Mutating a nanobody against a DUF1127 domain-containing protein

The target is the DUF1127 domain-containing protein from Starkeya novella.

Target sequence: MHTPTTIPPLTPRPAPAAERATERRRVDRENATRLARTYDERLQVMAKDVEHILARQDSVTPDDLATLGWTSAEIVEMSPEALNIVRARATRHAH

Starting nanobody, numbered sequentially along the chain: DVQLQASGGGSVQAGGSLRLSCVASQNVSSFWNMGWYRQVPGSQRERVALILGDVILYAGSVEGRFTISRDNAKNSIYLQMNNLKPEDSAVYYCRAGSSGSYWGQGTQVTVSS

A model of the two together, with the target as the first chain:
């Protein structure tokens, strides 16, 4: 999973350019952490949606996820990883 | 509509192997989901192996022993079953497509100890 890169503001400060660049890198790290946590939370929701669909149906399709409100972009980007989460959970429980 | 024909079942001793085949009347590359299921009389149908896009899911009881695959040139999906056990005995069904209404005829697998 790629950690999201944030776009820090390049706001001029009275501080030297080196200090301003250091602060920008700190803000970038904080934003990337927040976005990555949000992405992981969305992955868990999609994995749970897949599990719920499979509990009711013999299989799952992208259209099933679209019906639950996921966009086409989200399905393309996230569904392979969400399906792998479902696979890992199914293997652990089958033991 | 889709026509599916499953074959390759039979009787084998425990530890043996079988390869099930399922030939579809339509191009299998157009199906996002495909799979093998099995049923023992008196029980609910069990999912054995699914292909969902690029991801493959196996039932835990068969992982490491069974392999599902797709051959678009032959318009087929397969289930290679290795190290078979008596509890694998069942009627096996293939399914393809986005709906649950397209099923192959069952093929019996019997594994004797």
């Amino acid at each position: 999973m790629h950690t999201p890169t944030t776009i820090p503001p390049l706001t001029p400060r009275p501080a030297p350019a080196a200090e301003r660049a250091t602060e920008r890198r700190r803000v970038d790290r904080e934003n990337a952490t927040r976005l990555a946590r949000t992405y992981d939370e969305r992955l868990q929701v999609m994995a749970k949606d897949v599990e719920h669909i499979l509990a009711r149906q013999d299989s799952v399709t992208p259209d099933d996820l679209a019906t639950l409100g996921w966009t086409s972009a989200e399905i393309v980007e996230m569904s392979p990883e969400a399906l792998n989460i479902v696979r890992a959970r199914a293997t652990r429980h089958a033991h | 509509d889709v026509q599916l024909q499953a074959s390759g079942g039979g009787s084998v001793q425990a530890g043996g192997s079988l390869r099930l085949s399922c030939v579809a009347s339509q191009n299998v590359s157009s199906f996002w989901n495909m799979g093998w299921y099995r049923q023992v009389p008196g029980s609910q149908r069990e999912r054995v192996a699914l292909i969902l896009g690029d991801v493959i899911l196996y039932a835990g009881s068969v992982e490491g022993r069974f392999t599902i695959s797709r051959d678009n040139a032959k318009n087929s999906i397969y289930l290679q079953m290795n190290n078979l056990k008596p509890e694998d005995s069942a009627v096996y069904y293939c399914r393809a497509g986005s709906s649950g209404s397209y099923w192959g005829q069952g093929t019996q697998v019997t594994v004797s100890s």

None of these binders was made or tested, so all structures and binding effects are predictions.

With N33→W + L57→Q + R95→Y, predicted affinity fell below that of the starting nanobody, which stayed the reference. These mutations put large aromatics in CDR1 and CDR3 and a polar amide in CDR2. Neither design docked convincingly, so contacts could not explain the drop.

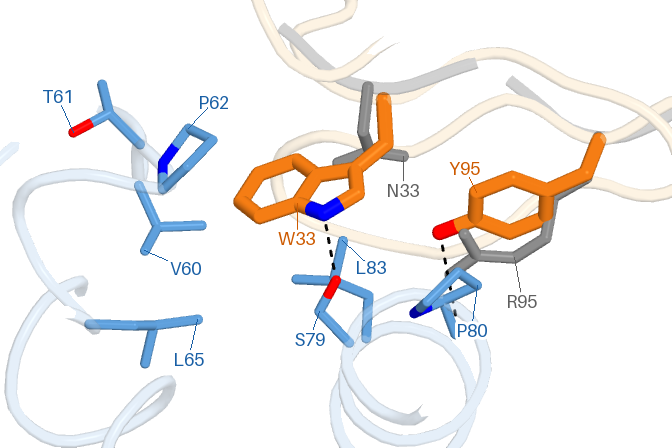
N33→W and R95→Y near target V60, P62 and L83, with the old binder overlaid on the new pose (old side chains gray, new ones orange, target residues blue). Here and below, any dashes link polar atoms that lie close in one sampled model; the text follows the consensus of the predictions, so the two can differ.

The S99→G design was modelled as a weaker binder than the reference. It removed a hydroxyl from CDR3 and allowed the backbone more freedom, but the binding position remained uncertain, leaving the cause unclear.

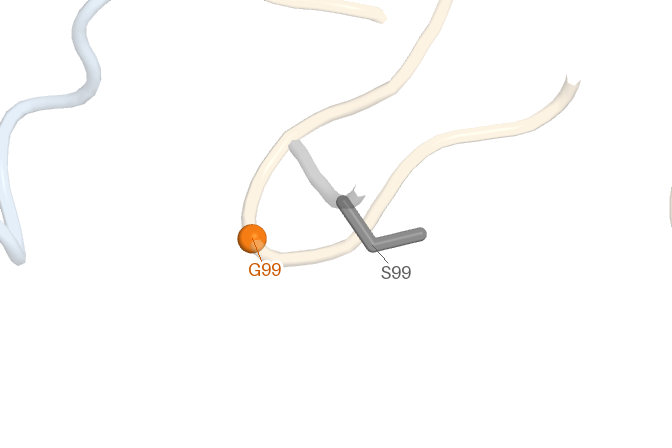
S99→G in overlay, with no target residue near enough to draw.

For V55→D + I56→D + L57→I, the prediction was a loss of affinity. Two hydrophobic CDR2 side chains became acids, which are costly to bury, though without a reliable complex that was only a possible explanation.

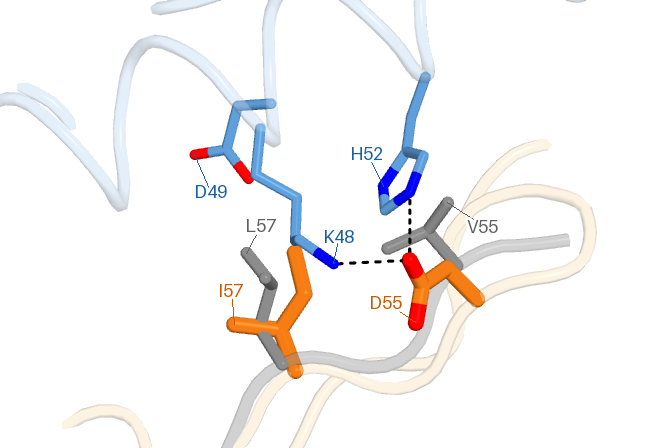
V55→D and L57→I in overlay, near target K48, D49 and H52.

When the binder carried L57→E, its computed affinity fell. This CDR2 position went from greasy to negatively charged, and there was still no trustworthy placement from which to read contacts.

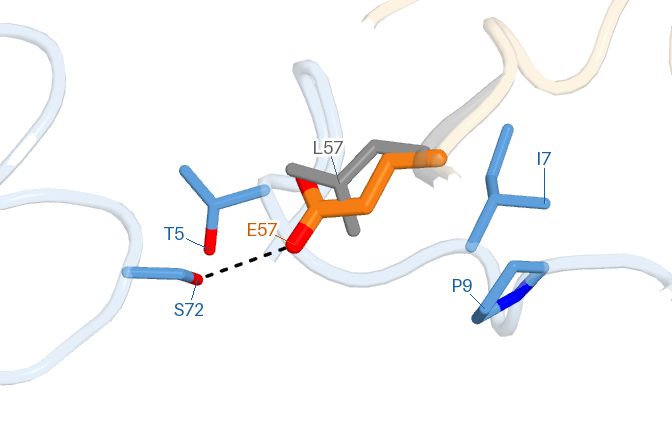
L57→E in overlay, near target T5, I7, P9 and S72.

Built from the same reference, L50→F was predicted to bind more weakly. The mutation added an aromatic ring at the start of CDR2. Docking stayed unresolved, so I could not tie the result to any interaction.

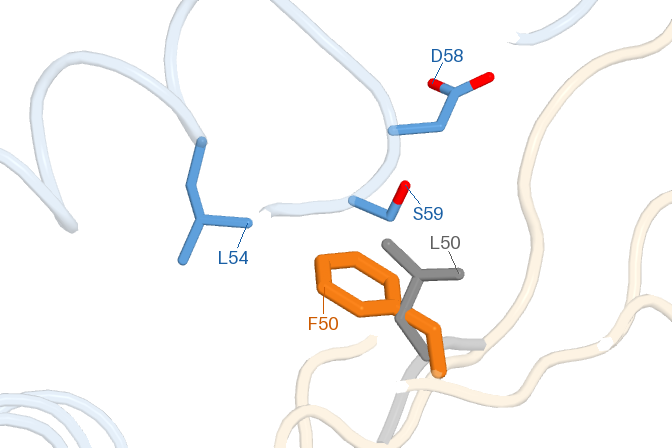
L50→F in overlay, near target L54, D58 and S59.

For L57→F, the predicted outcome was a large gain of affinity, and this design became the reference. The nanobody now had a well-defined position, with F57 lying against L83, V86 and R87 on a target helix. A phenyl ring offers a broader, more rigid face than leucine, which probably let it cover those two hydrophobic residues and the aliphatic stem of the arginine. The same requirement would explain why glutamate had not helped.

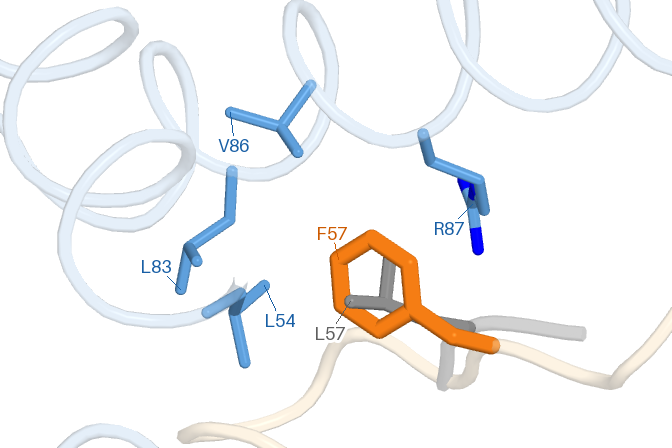
L57→F beside target L54, L83, V86 and R87.

With G53→H + S98→G + S99→G, expected affinity fell, and the set was dropped. In CDR2, H53 reached target P80, where glycine had made no lasting contact. In CDR3, position 98 only shifted from grazing target P62 to grazing T61, while position 99 lost its backbone hydrogen bonds with target T61 and D63. Binder N33 gained a hydrogen bond to target S59, but binder R47 lost one to the D58 backbone. The lost bonds may have outweighed the additions, though no single mutation could be blamed.

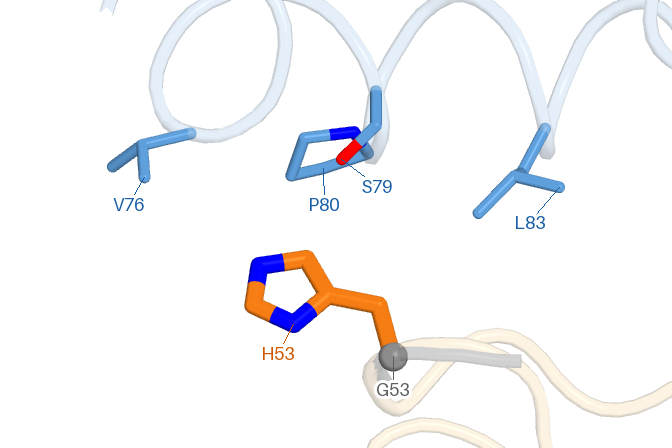
G53→H beside target V76, S79, P80 and L83.

The N33→A + G53→H + S99→G design was the stronger binder in the prediction and became the reference. Like the asparagine before it, A33 in CDR1 only brushed target S59, V60 and T61. H53 again settled on target P80, a natural pairing of two rings, and G99 gave up the serine's backbone bonds for light contact with T61 and D63.

The interface also shifted elsewhere. Binder R47 left target L54 to pack and form a salt bridge with D58, replacing the bridge from binder R45, and binder R95 gained a hydrogen bond to the target Q57 backbone. Since G53→H and S99→G also appeared in the previous design, it is tempting to credit the alanine. However, the two designs differed at position 98 as well, so the gain belonged to the combination.

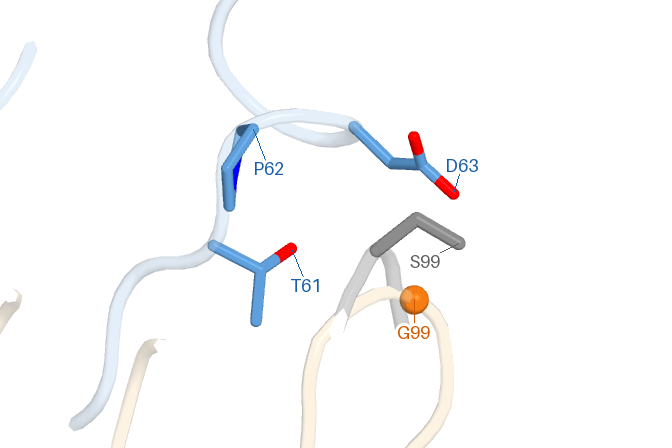
S99→G beside target T61, P62 and D63.

For W32→F, the prediction was a large loss of affinity. The CDR1 tryptophan had spanned target V60, T61 and P62 in a loop and the adjoining helix, and reached across to L83 on another helix. Phenylalanine kept the first three contacts but lost L83. Being aromatic was apparently not enough here, and the longer indole seemed necessary to bridge both surfaces.

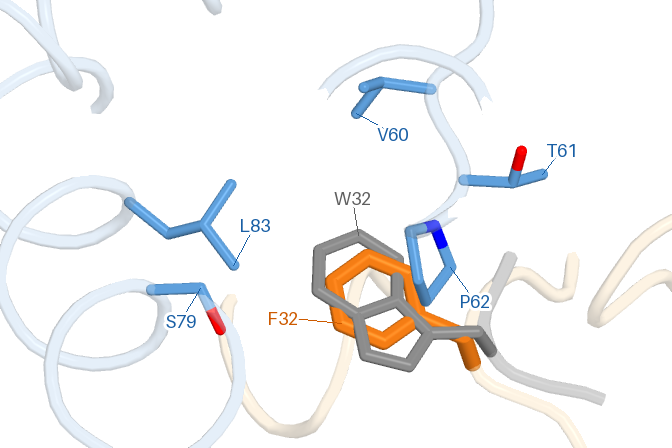
W32→F beside target V60, T61, P62, S79 and L83.

When the binder carried W32→F + F57→L + G97→A, its computed affinity fell sharply, and it no longer docked reliably. Both aromatics that had covered target L83 were replaced by smaller residues, and a methyl was added where CDR3 skimmed target T61. The earlier single mutations at 32 and 57 made those two likely culprits, while the alanine's share was unknown.

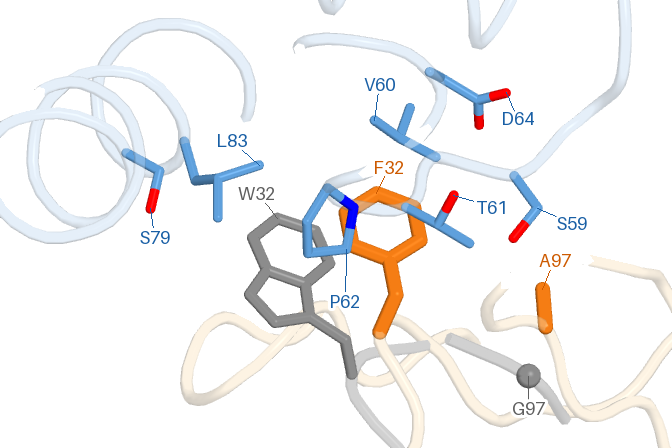
W32→F and G97→A laid onto the earlier pose, near target V60, T61, P62 and L83.

The A33→S + H53→F + I56→P design was modelled as a far weaker binder, with no dependable placement. In the reference, A33 had lightly touched target residues 59 to 61, H53 had rested on P80, and I56 had just reached R87. Proline restricts the backbone and could have distorted CDR2 right beside F57, but the added hydroxyl or the larger ring could also have contributed.

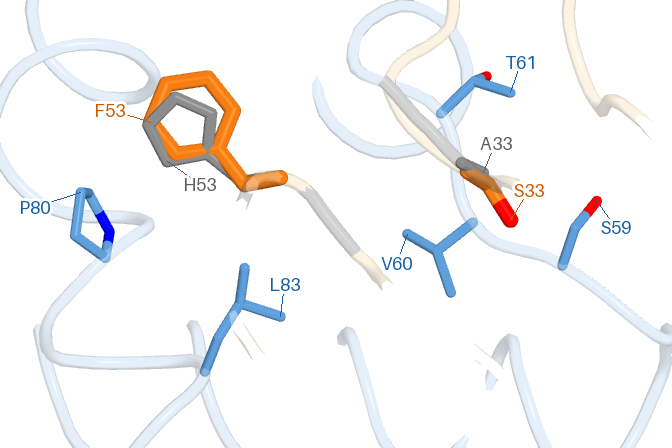
H53→F and A33→S near target S59, V60, T61, P80 and L83.

For F57→S, the predicted outcome was a large loss of affinity. The packing against target L83, V86 and R87 gave way to an uncertain complex. A small polar serine can cover little of that patch, which supported reading F57 as a hydrophobic anchor.

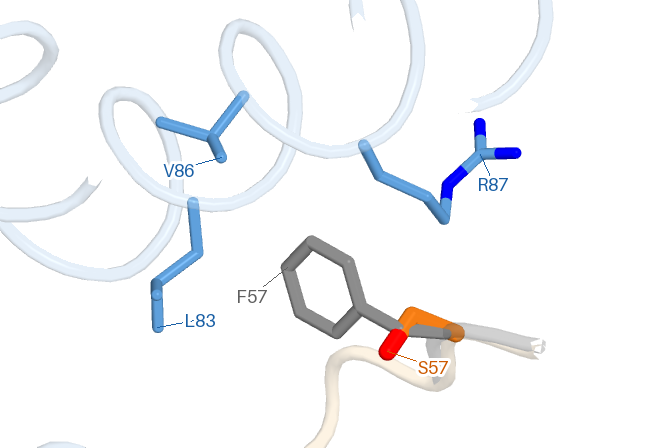
F57→S laid onto the earlier pose, near target L83, V86 and R87.

With S98→A, predicted affinity held about steady, and the reference was kept. S98 had made a backbone hydrogen bond to target T61, whereas alanine only grazed T61, P62 and D63. Neither that bond nor the serine hydroxyl appeared to be worth much.

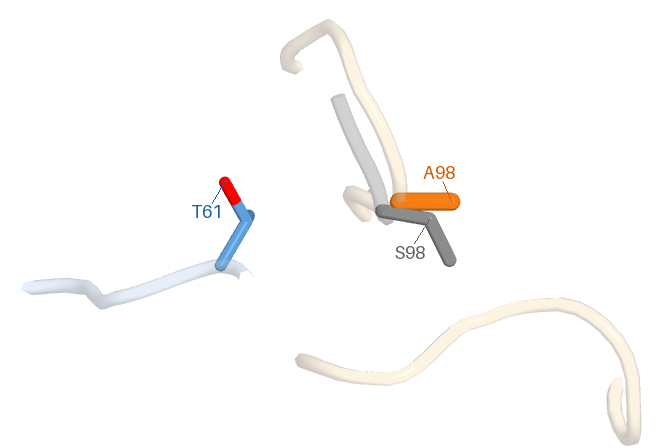
S98→A beside target T61.

The G99→S design was computed to be neither clearly stronger nor weaker, so glycine stayed. Glycine had brushed target T61 and D63, and serine brushed only D63, without recovering its earlier hydrogen bonds. This reversion suggested that S99→G had contributed little of its own to the successful triple mutation.

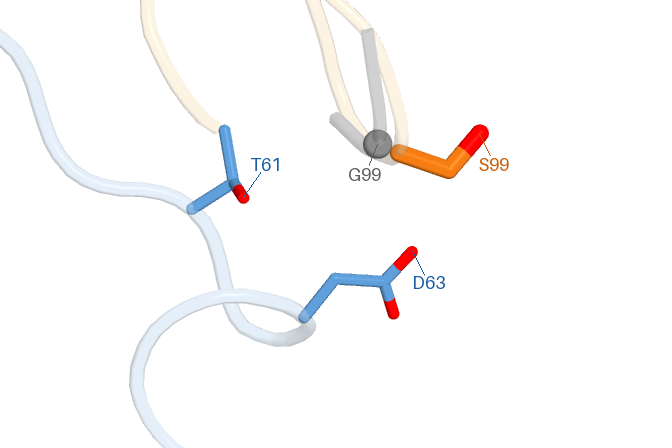
G99→S beside target T61 and D63.

For F57→S + R95→L + G99→S, the prediction was a large loss of affinity, and the complex became ill-defined. The design gave up the F57 ring and the CDR3 arginine that had bonded to the target Q57 backbone, along with the lightly touching G99. Because F57→S had been so damaging alone, this said little about R95→L.

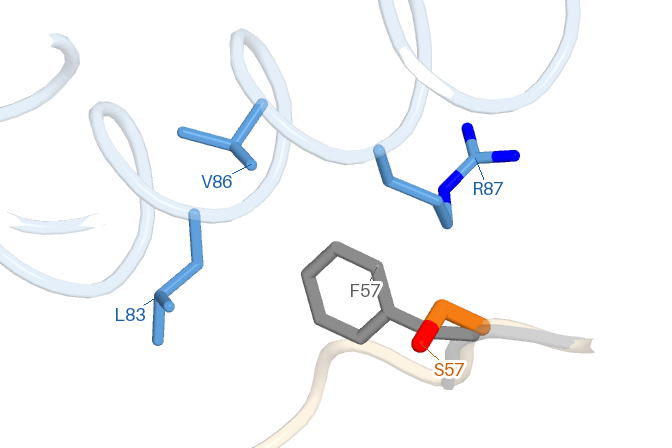
F57→S laid onto the earlier pose, near target L83, V86 and R87.

When the binder carried G97→I, its expected affinity fell steeply, and no credible docking remained. G97 had only skimmed target T61, but a residue with little contact is not necessarily free to mutate. A bulky, beta-branched side chain may have crowded the target loop or prevented a CDR3 conformation that glycine allows.

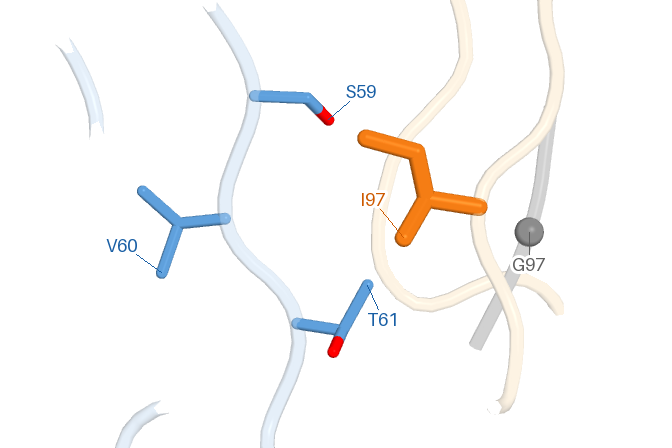
G97→I laid onto the earlier pose, near target S59, V60 and T61.

The S98→G design was predicted to be the stronger binder and became the reference. Position 98 traded its backbone bond to target T61 for light contacts with Q57, S59, T61 and D64. Around it, three hydrogen bonds appeared: binder R95 to the target D58 backbone, the G97 backbone to target S59, and the G99 backbone to target D64. Since alanine had made no difference, glycine's flexibility or lack of a beta carbon probably let CDR3 fit closer to the target. The same mutation had been part of a losing set when the binder still had N33, so its benefit may depend on context.

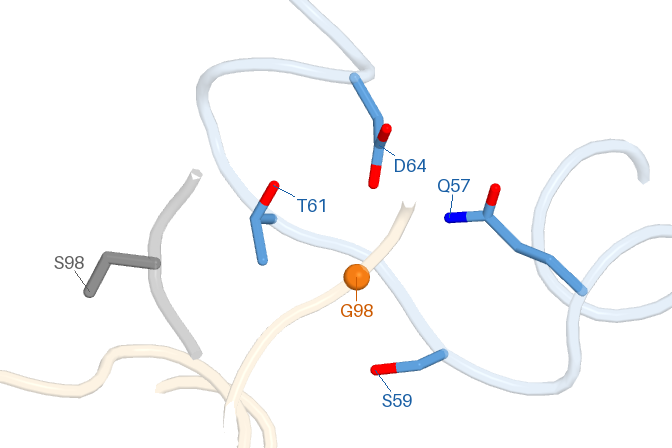
S98→G in overlay, near target Q57, S59, T61 and D64.

That design was the best overall, carrying N33→A + G53→H + L57→F + S98→G + S99→G. It had a confidently modelled interface and was predicted to bind far better than the starting nanobody.

Final sequence: DVQLQASGGGSVQAGGSLRLSCVASQNVSSFWAMGWYRQVPGSQRERVALILHDVIFYAGSVEGRFTISRDNAKNSIYLQMNNLKPEDSAVYYCRAGGGGSYWGQGTQVTVSS

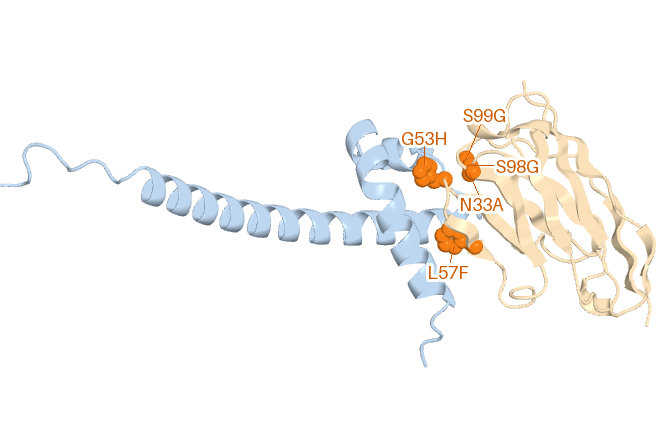
The final complex, with the target pale blue, the binder pale orange and side chains that differ from the start as orange spheres.

For this target, the predictions favor large aromatics around its L83. The clearest cases were phenylalanine at binder position 57, covering target L83, V86 and R87, and tryptophan at 32, bridging target V60, T61 and P62 to S79 and L83. Binder L52 and V55 added hydrophobic packing, H53 covered target P80, and the I56 backbone bonded to target R87, although none of these was mutated alone.

Along the target's 57 to 64 stretch, the models favor polar partners and little bulk. Framework R47 formed a salt bridge with target D58, while binder Y37 bonded to the D58 backbone and R95 to the backbones of Q57 and D58. Glycines at 97 and 98 appeared to help CDR3 make backbone hydrogen bonds, position 99 accepted glycine or serine when tested with S98, and alanine at 33 was compatible without being shown to be necessary. The predictions argue against shrinking either aromatic anchor, putting a polar or acidic residue at 57, or filling position 97 with a bulky side chain.